Substitutions in an antibody Fv modelled against a Pseudonocardia YceI family protein

Target, a YceI family protein from Pseudonocardia sp. (possibly one domain): MTRFLLDAERCELTATAHSTLHPVRALAQQLNGWVEATLVDGRLDLDNPATARFELPMSALRVDNPLLGRELDRRLAIRRYPVAIAEVEKVSDVGGGRYEAAGQLTLHGERQPVRGTAELRVGEAGELLVDGQVQLDIRDFGLRPPSMFGLKVRPEVEVTLRIVAVPSD

Starting Fv: VH: QVQLQQWGAGLLKPSETLSLTCAVYGVSVDDDSWYWIRQPPGKGLEWIGEIYNGIITYYNPSLKSRVTISVDTSKNQFSLKLSSVTAADTAVYYCARFTFGLLGSKLILDTIWGQGTMVTVSS VL: DIQMTQSPSSLSASVGDRVTITCRASQSIYNILNWYQQKPGKAPKLLIYAASSLQSGVPSRFSGSGSGTDFTLTISSLQPEDFATYYCQQLLSYPLTFGQGTKLEIK

In silico complex, binder last:
């Protein structure tokens, strides 16, 4: 069982929602946390269950649209809820270096079950390279999508993660 | 009535750090969007960046590695630091408040600007 | 980045003339465009927001039109105090960008 620490500045999170005009994206170029896992031949050995914790400072989110960004930041109440937390509780191997993950997401003060998928590779320096994907509905977290300037945003959000985690010594 | 008063050193040598302060009167600096915008002599306006709600920053990518915008809530001020200046950073620097609102789906916008500070970087 | 291109770069006109200044965005910005007036030694002043909405205290001789990529600022009867440089600005997308300006001079 090895603890891998996220290399925060090499991690990236993208959240995408659809709207009536164009996709809306938020990007964070940092993500904090850790992964605890056992690796055998570049794959997870799930005889020792894998766990993880990811923490996103909400002030790290950036949008390309300032008017929508103001509305989202106001709705998320980031002064009151400054960090989103994902806790991975169960990982299943679905073959081909692919995994399914389940856990809890705390966002906007609401803790909800969440499921996602991931691809995992091991880098040349022994780092863990993870490309993850999660579908969310923001209404589960007490949020309503904004509607402004002819732009009606849907509540379904696709989150993608690019994670680099290094073995802790 | 909302007013902005700005100040800072007007003459710098290359490699120094530009530091400007904008005092905010009439509203809290922790609310709304607070911008820095510059204008080289005889040229157009360039958006440097902003701080929104006292904590969220956005920077022009052309300057991102050198720029920091921050607030001092206790003094009701916000500031600009621009590191490693060159002659290309010679400009009048403005602080500004941008107020964005919606009435239904209609945008409502207002701006209040500081008086401007000329910053010269010697060659 | 969304580029804003103004035309003309400079313009000479007489008091009483109708003046038109244009601004083109490199991609659609819907109606999320501002017009500013700047006099020498002064900060810019917001004239028009959302392409066509006149800011409080701005004379009715100023008007704005357009949506998408092509926008126009019109001064219906030029006054002596209108000689200034005019800028358009998009607020749809970061980084926020201005047109290069149009200098309006007395003929």
């Amino acid at each position: 069982m090895t603890r891998f620490l996220l290399d925060a500045e090499r991690c990236e999170l993208t959240a995408t929602a659809h709207s009536t005009l164009h996709p809306v994206r938020a990007l964070a170029q940092q993500l904090n946390g850790w992964v605890e896992a056992t690796l055998v031949d570049g794959r997870l050995d799930l005889d020792n269950p894998a766990t993880a914790r990811f923490e996103l400072p909400m002030s790290a989110l950036r949008v390309d649209n300032p008017l929508l960004g103001r509305e989202l930041d106001r709705r998320l109440a980031i002064r009151r809820y400054p960090v989103a937390i994902a806790e991975v509780e169960k990982v299943s191997d679905v073959g081909g270096g692919r995994y399914e993950a389940a856990g809890q997401l705390t966002l906007h003060g609401e803790r909800q079950p969440v499921r996602g998928t991931a691809e995992l590779r091991v880098g040349e320096a022994g780092e863990l390279l993870v490309d993850g994907q999660v579908q969310l509905d923001i209404r589960d977290f007490g949020l309503r999508p904004p509607s402004m300037f002819g732009l009606k945003v849907r509540p379904e959000v696709e989150v993608t993660l690019r994670i680099v985690a290094v073995p802790s010594d | 009535q909302v007013q902005l008063q700005q100040w800072g050193a007007g003459l710098l040598k290359p490699s120094e750090t530009l530091s400007l302060t904008c005092a905010v009167y009439g509203v809290s600096v922790d609310d709304d969007s607070w911008y820095w915008i510059r204008q080289p002599p005889g040229k157009g306006l360039e958006w440097i960046g902003e701080i929104y709600n006292g904590i969220i920053t956005y920077y022009n990518p052309s300057l991102k590695s050198r720029v920091t915008i921050s607030v001092d809530t206790s003094k009701n001020q916000f500031s600009l630091k621009l590191s490693s200046v060159t002659a290309a950073d010679t400009a009048v620097y403005y602080c500004a408040r941008f107020t964005f609102g919606l009435l239904g789906s209609k945008l409502i916008l207002d701006t209040i600007w500081g008086q401007g500070t000329m910053v010269t970087v010697s060659s | 980045d969304i580029q804003m291109t103004q035309s003309p770069s400079s313009l000479s006109a007489s008091v009483g003339d109708r003046v038109t200044i244009t601004c083109r965005a490199s991609q659609s910005i819907y109606n999320i465009l501002n017009w500013y007036q700047q006099k020498p030694g002064k900060a810019p002043k917001l004239l028009i927001y959302a392409a066509s909405s006149l800011q409080s205290g701005v004379p009715s001789r100023f008007s704005g039109s357009g949506s998408g990529t092509d926008f126009t600022l019109t001064i219906s009867s030029l006054q002596p105090e209108d000689f200034a440089t005019y800028y358009c600005q998009q607020l749809l997308s970061y980084p926020l960008t201005f047109g290069q300006g149009t200098k309006l001079e007395i003929k």

The site comprised a helical stretch bearing target P66, L67 and R70, and loops bearing target L21, H22, R62 to D64, R79 and F149. Heavy E50 formed a salt bridge with target R70, while heavy CDR-H3 lay against target L67 and F149. Antibody residues are labelled heavy or light and numbered sequentially along each chain. All structures were predicted, and all effects came from comparing computed interfaces, not from measurement.

1. Heavy Y52->Q, S105->F and L107->D with light Y94->M lowered predicted affinity sharply. No reliable pose emerged. Heavy L107 had packed against target F149, where a carboxylate would plausibly be unwelcome, but the tyrosines contacting target R70 and P66 were also replaced.

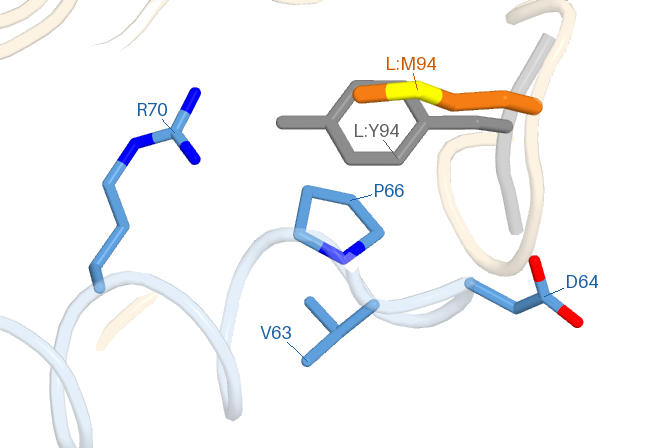
Light Y94->M overlaid on the earlier pose near target D64 and P66, with the old side chain gray, the new orange and target residues blue. The close-ups each come from a single predicted structure, whose polar contacts are dashed; the text follows the consensus of the predictions, so the two can differ.

2. Heavy Y35->F and L107->K with light Y30->R were far inferior by the score. The model could not place this variant confidently. Charges replaced side chains that had rested on target F149 (heavy L107) and target L21 and H22 (light Y30), possibly spoiling nonpolar packing.

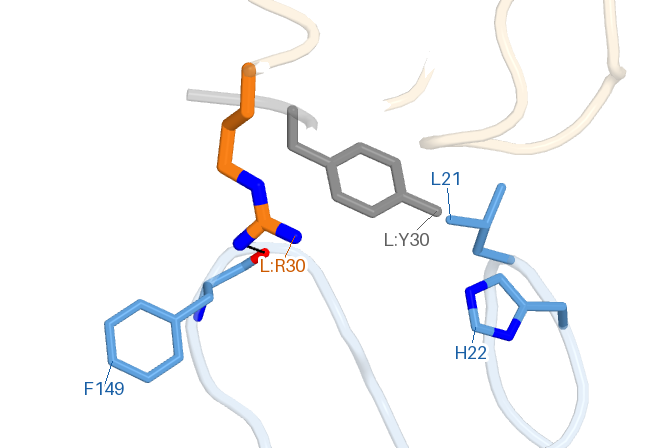
Light Y30->R with target L21, H22 and F149.

3. Heavy Y35->R, I55->T and Y58->F with light L96->M were predicted to destabilize the complex greatly. The pose was uncertain. Phenylalanine lacks the hydroxyl with which heavy Y58 presumably bonded to the target V63 backbone, and heavy R35 may have brought a like charge near target R70.

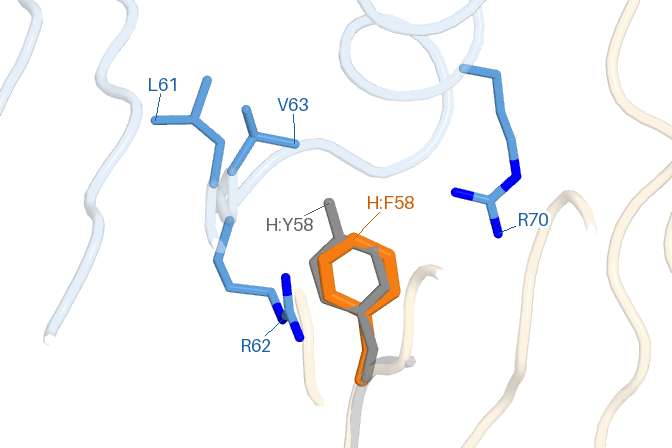
Heavy Y58->F overlaid on the earlier pose near target R62 and V63.

4. With heavy G54->Y, I56->P and T57->S, predicted affinity fell steeply. No dependable pose was found. Heavy T57 had bonded to target R62 through its backbone, so losing a glycine and adding a proline may have distorted this part of CDR-H2.

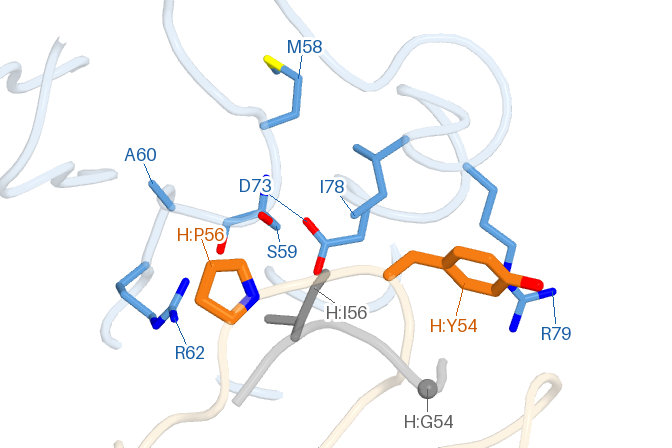
Heavy I56->P and G54->Y overlaid on the earlier pose near target R62, D73 and I78.

5. Heavy N53->G, I55->G and Y58->T with light L91->G gave much lower predicted affinity. The binding mode was unresolved. Threonine could hardly reproduce the reach of heavy Y58 across target R62 and V63, and three new glycines may have loosened the loops.

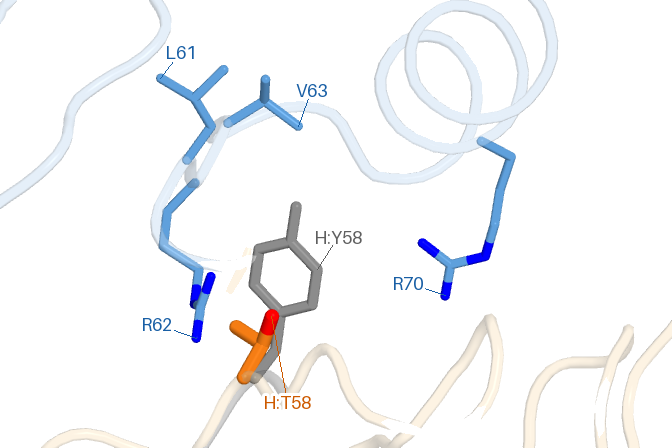
Heavy Y58->T overlaid on the earlier pose near target R62 and V63.

6. Heavy Y52->D, N53->Y and I55->N with light L92->T scored as markedly inferior. Again the pose was unreliable. Heavy Y52 had packed on target R70 and D73, and heavy N53 had made a backbone hydrogen bond to target R79. Repulsion between the new aspartate and target D73 was one possible cause.

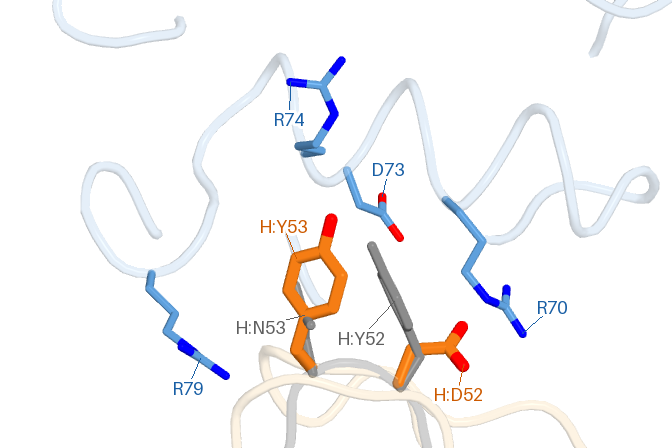
Heavy N53->Y and Y52->D overlaid on the earlier pose near target R70, D73 and R79.

7. Heavy D30->T with light L92->A and Y94->R left predicted affinity essentially unchanged. The backbone hydrogen bonds from heavy 30 to target R79 and light 94 to target D64 survived, as main-chain contacts can. Light R94 added a bond to the target V63 backbone, but heavy Y52 and light S93 each lost one, perhaps offsetting it. The starting Fv remained the working design.

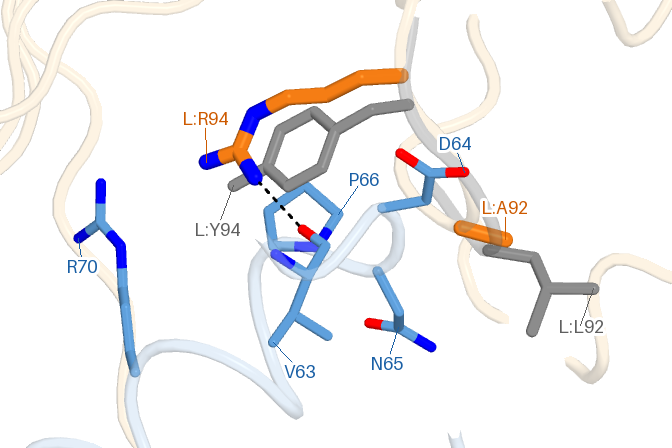
Light Y94->R and L92->A with target V63, D64, N65 and P66.

8. On introducing heavy D32->Y, Y52->V and L102->A with light L92->W, predicted affinity rose. Light L92 had only grazed the target, whereas the larger tryptophan packed on target H22 and N65 and bonded to the latter through its backbone. Heavy V52 still packed on target R70, heavy Y32 brushed it, and heavy A102 gave up contact with target F149. The indole was a plausible but unisolated source of the gain. All four substitutions entered the working design.

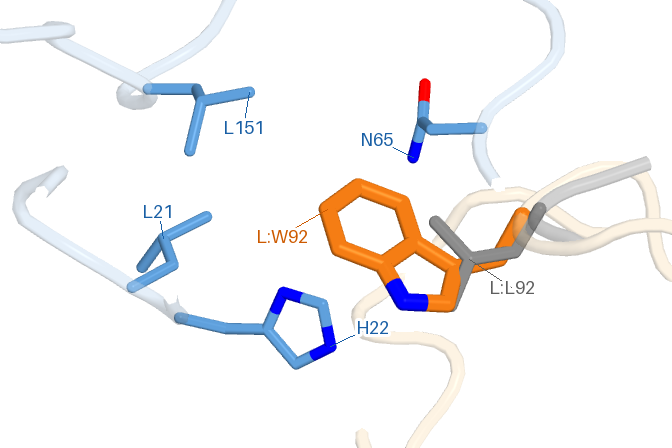
Light L92->W with target H22, N65 and L151.

9. Heavy L107->I with light L91->M and L96->E was predicted to be strongly destabilizing. No convincing pose resulted. The original residues had met target F149 (heavy L107) and P66 (both light leucines), but those contacts did not explain so large a loss. The working design was retained.

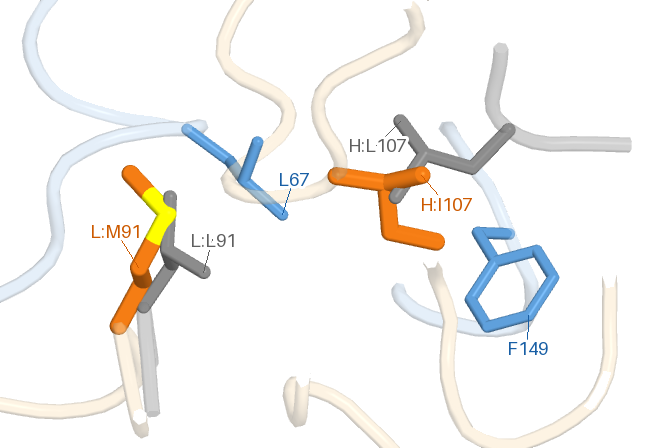
Heavy L107->I and light L91->M overlaid on the earlier pose near target L67 and F149.

10. Heavy G101->Y and L107->I with light N31->I proved superior by the score. Heavy I107 kept the contact with target F149, light I31 just reached it, and heavy Y101 made no consistent contact. Nearby, light A50 now packed on target F149, light Y30 bonded to its backbone, and heavy F100 packed on target M148. Better enclosure of this hydrophobic loop may have outweighed the lost packing of heavy Y58 on target V63. This variant became the working design.

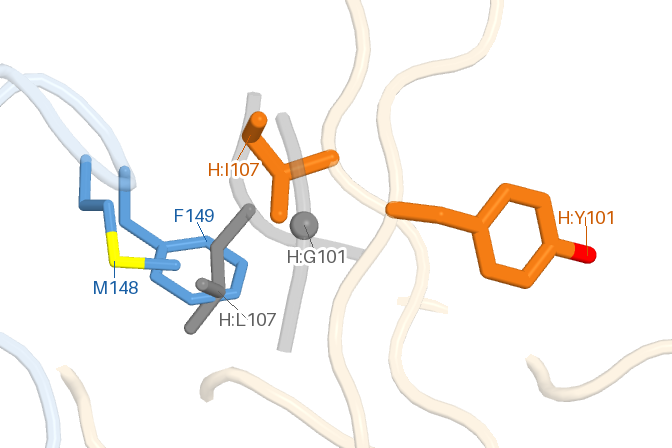
Heavy L107->I and G101->Y with target M148 and F149, the old binder overlaid on the new pose.

11. After heavy I107->M and light W92->N, predicted affinity was far lower. Methionine still packed on target F149 and also reached M148. Asparagine, however, lost the tryptophan's packing on target H22 and L151 and the backbone bond to target N65. Light Y30 and I32 also lost interactions with target F149. The contacts pointed toward the missing indole, although neither substitution was tested alone.

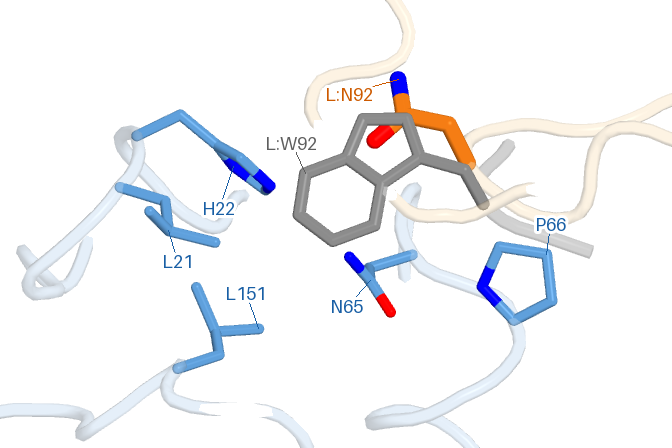
Light W92->N with target H22, N65 and L151.

12. Heavy Y58->V and F98->D caused a large fall in predicted affinity. The model settled on no firm pose. Valine could not supply the side-chain hydrogen bond to the target V63 backbone, echoing variants 3 and 5. Replacing heavy F98, which lay at the edge of target R70, with a charge may also have disturbed CDR-H3.

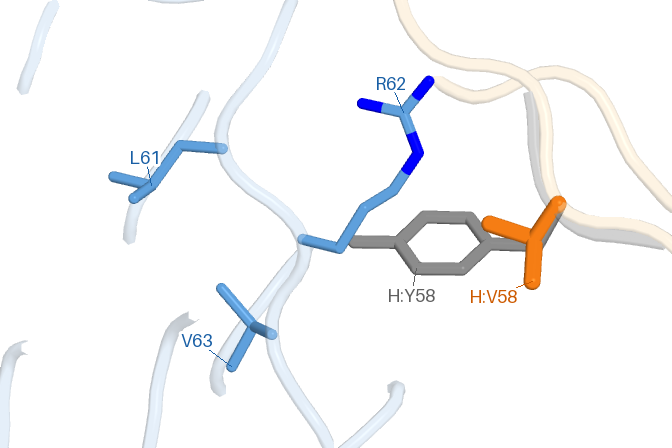
Heavy Y58->V overlaid on the earlier pose near target R62 and V63.

13. Light L91->M and L96->E were predicted to stabilize the complex. Glutamate preserved the packing on target P66 and added a salt bridge to target R70, the likeliest source of the gain, while methionine made only glancing contacts. The same pair had fared badly in variant 9, which lacked only heavy Y101 and light I31, so its effect apparently depended on the background. Both substitutions joined the working design.

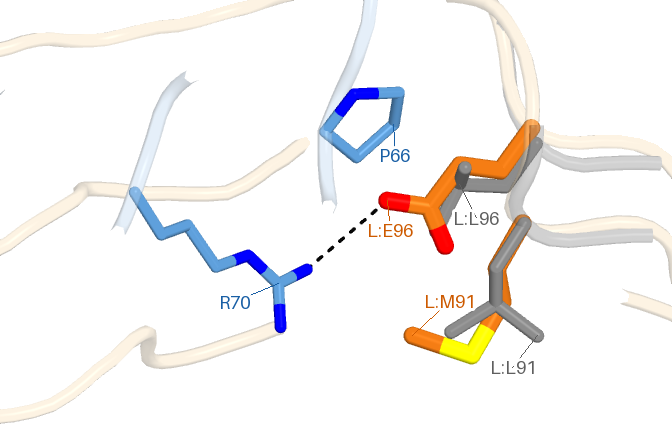
Light L96->E and L91->M with target P66 and R70.

14. Light M91->L and W92->L made predicted affinity drop substantially. The pose could not be assigned with confidence. Light M91 had been peripheral, whereas light W92 had packed on target L151 and bonded to target N65. As in variant 11, losing the tryptophan was the likelier cause, though both leucines had been compatible with a pose in the starting Fv.

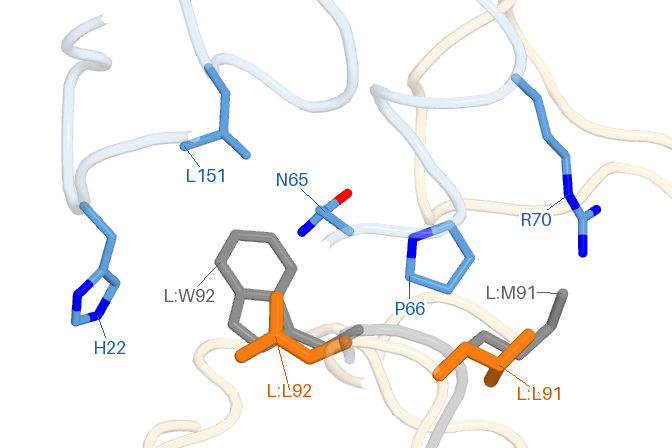
Light W92->L and M91->L overlaid on the earlier pose near target N65, P66 and L151.

Variant 13 was the best overall, with a confidently modelled interface and far higher predicted affinity than the start. It carried heavy Y32, V52, Y101, A102 and I107, and light I31, M91, W92 and E96.

Final Fv: VH: QVQLQQWGAGLLKPSETLSLTCAVYGVSVDDYSWYWIRQPPGKGLEWIGEIVNGIITYYNPSLKSRVTISVDTSKNQFSLKLSSVTAADTAVYYCARFTFYALGSKIILDTIWGQGTMVTVSS VL: DIQMTQSPSSLSASVGDRVTITCRASQSIYIILNWYQQKPGKAPKLLIYAASSLQSGVPSRFSGSGSGTDFTLTISSLQPEDFATYYCQQMWSYPETFGQGTKLEIK

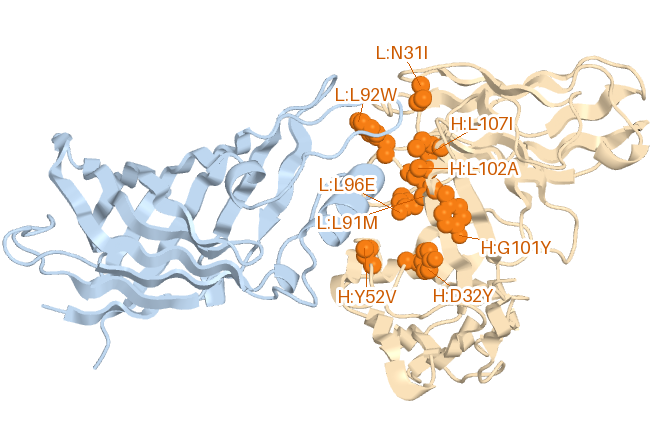
The final complex, with the target pale blue, the Fv pale orange and side chains differing from the start as orange spheres.

The predictions favored surrounding target R70 with acids at heavy 50 and light 96, supported by hydrogen bonds from heavy S33 and Y35. Around target L67, M148, F149 and L151, they favored nonpolar and aromatic side chains: heavy F100 and I107, and light Y30, I31, I32 and W92. Heavy Y58 anchored the target R62 and V63 segment, while heavy N53, heavy T57 and light Y94 supplied backbone bonds.

Changes to avoid, by the same predictions, were charge at heavy 107, replacement of heavy Y35 or Y58, a smaller residue in place of light W92, and glycine or proline substitutions in CDR-H2. Because every variant combined substitutions, these preferences remained inferences.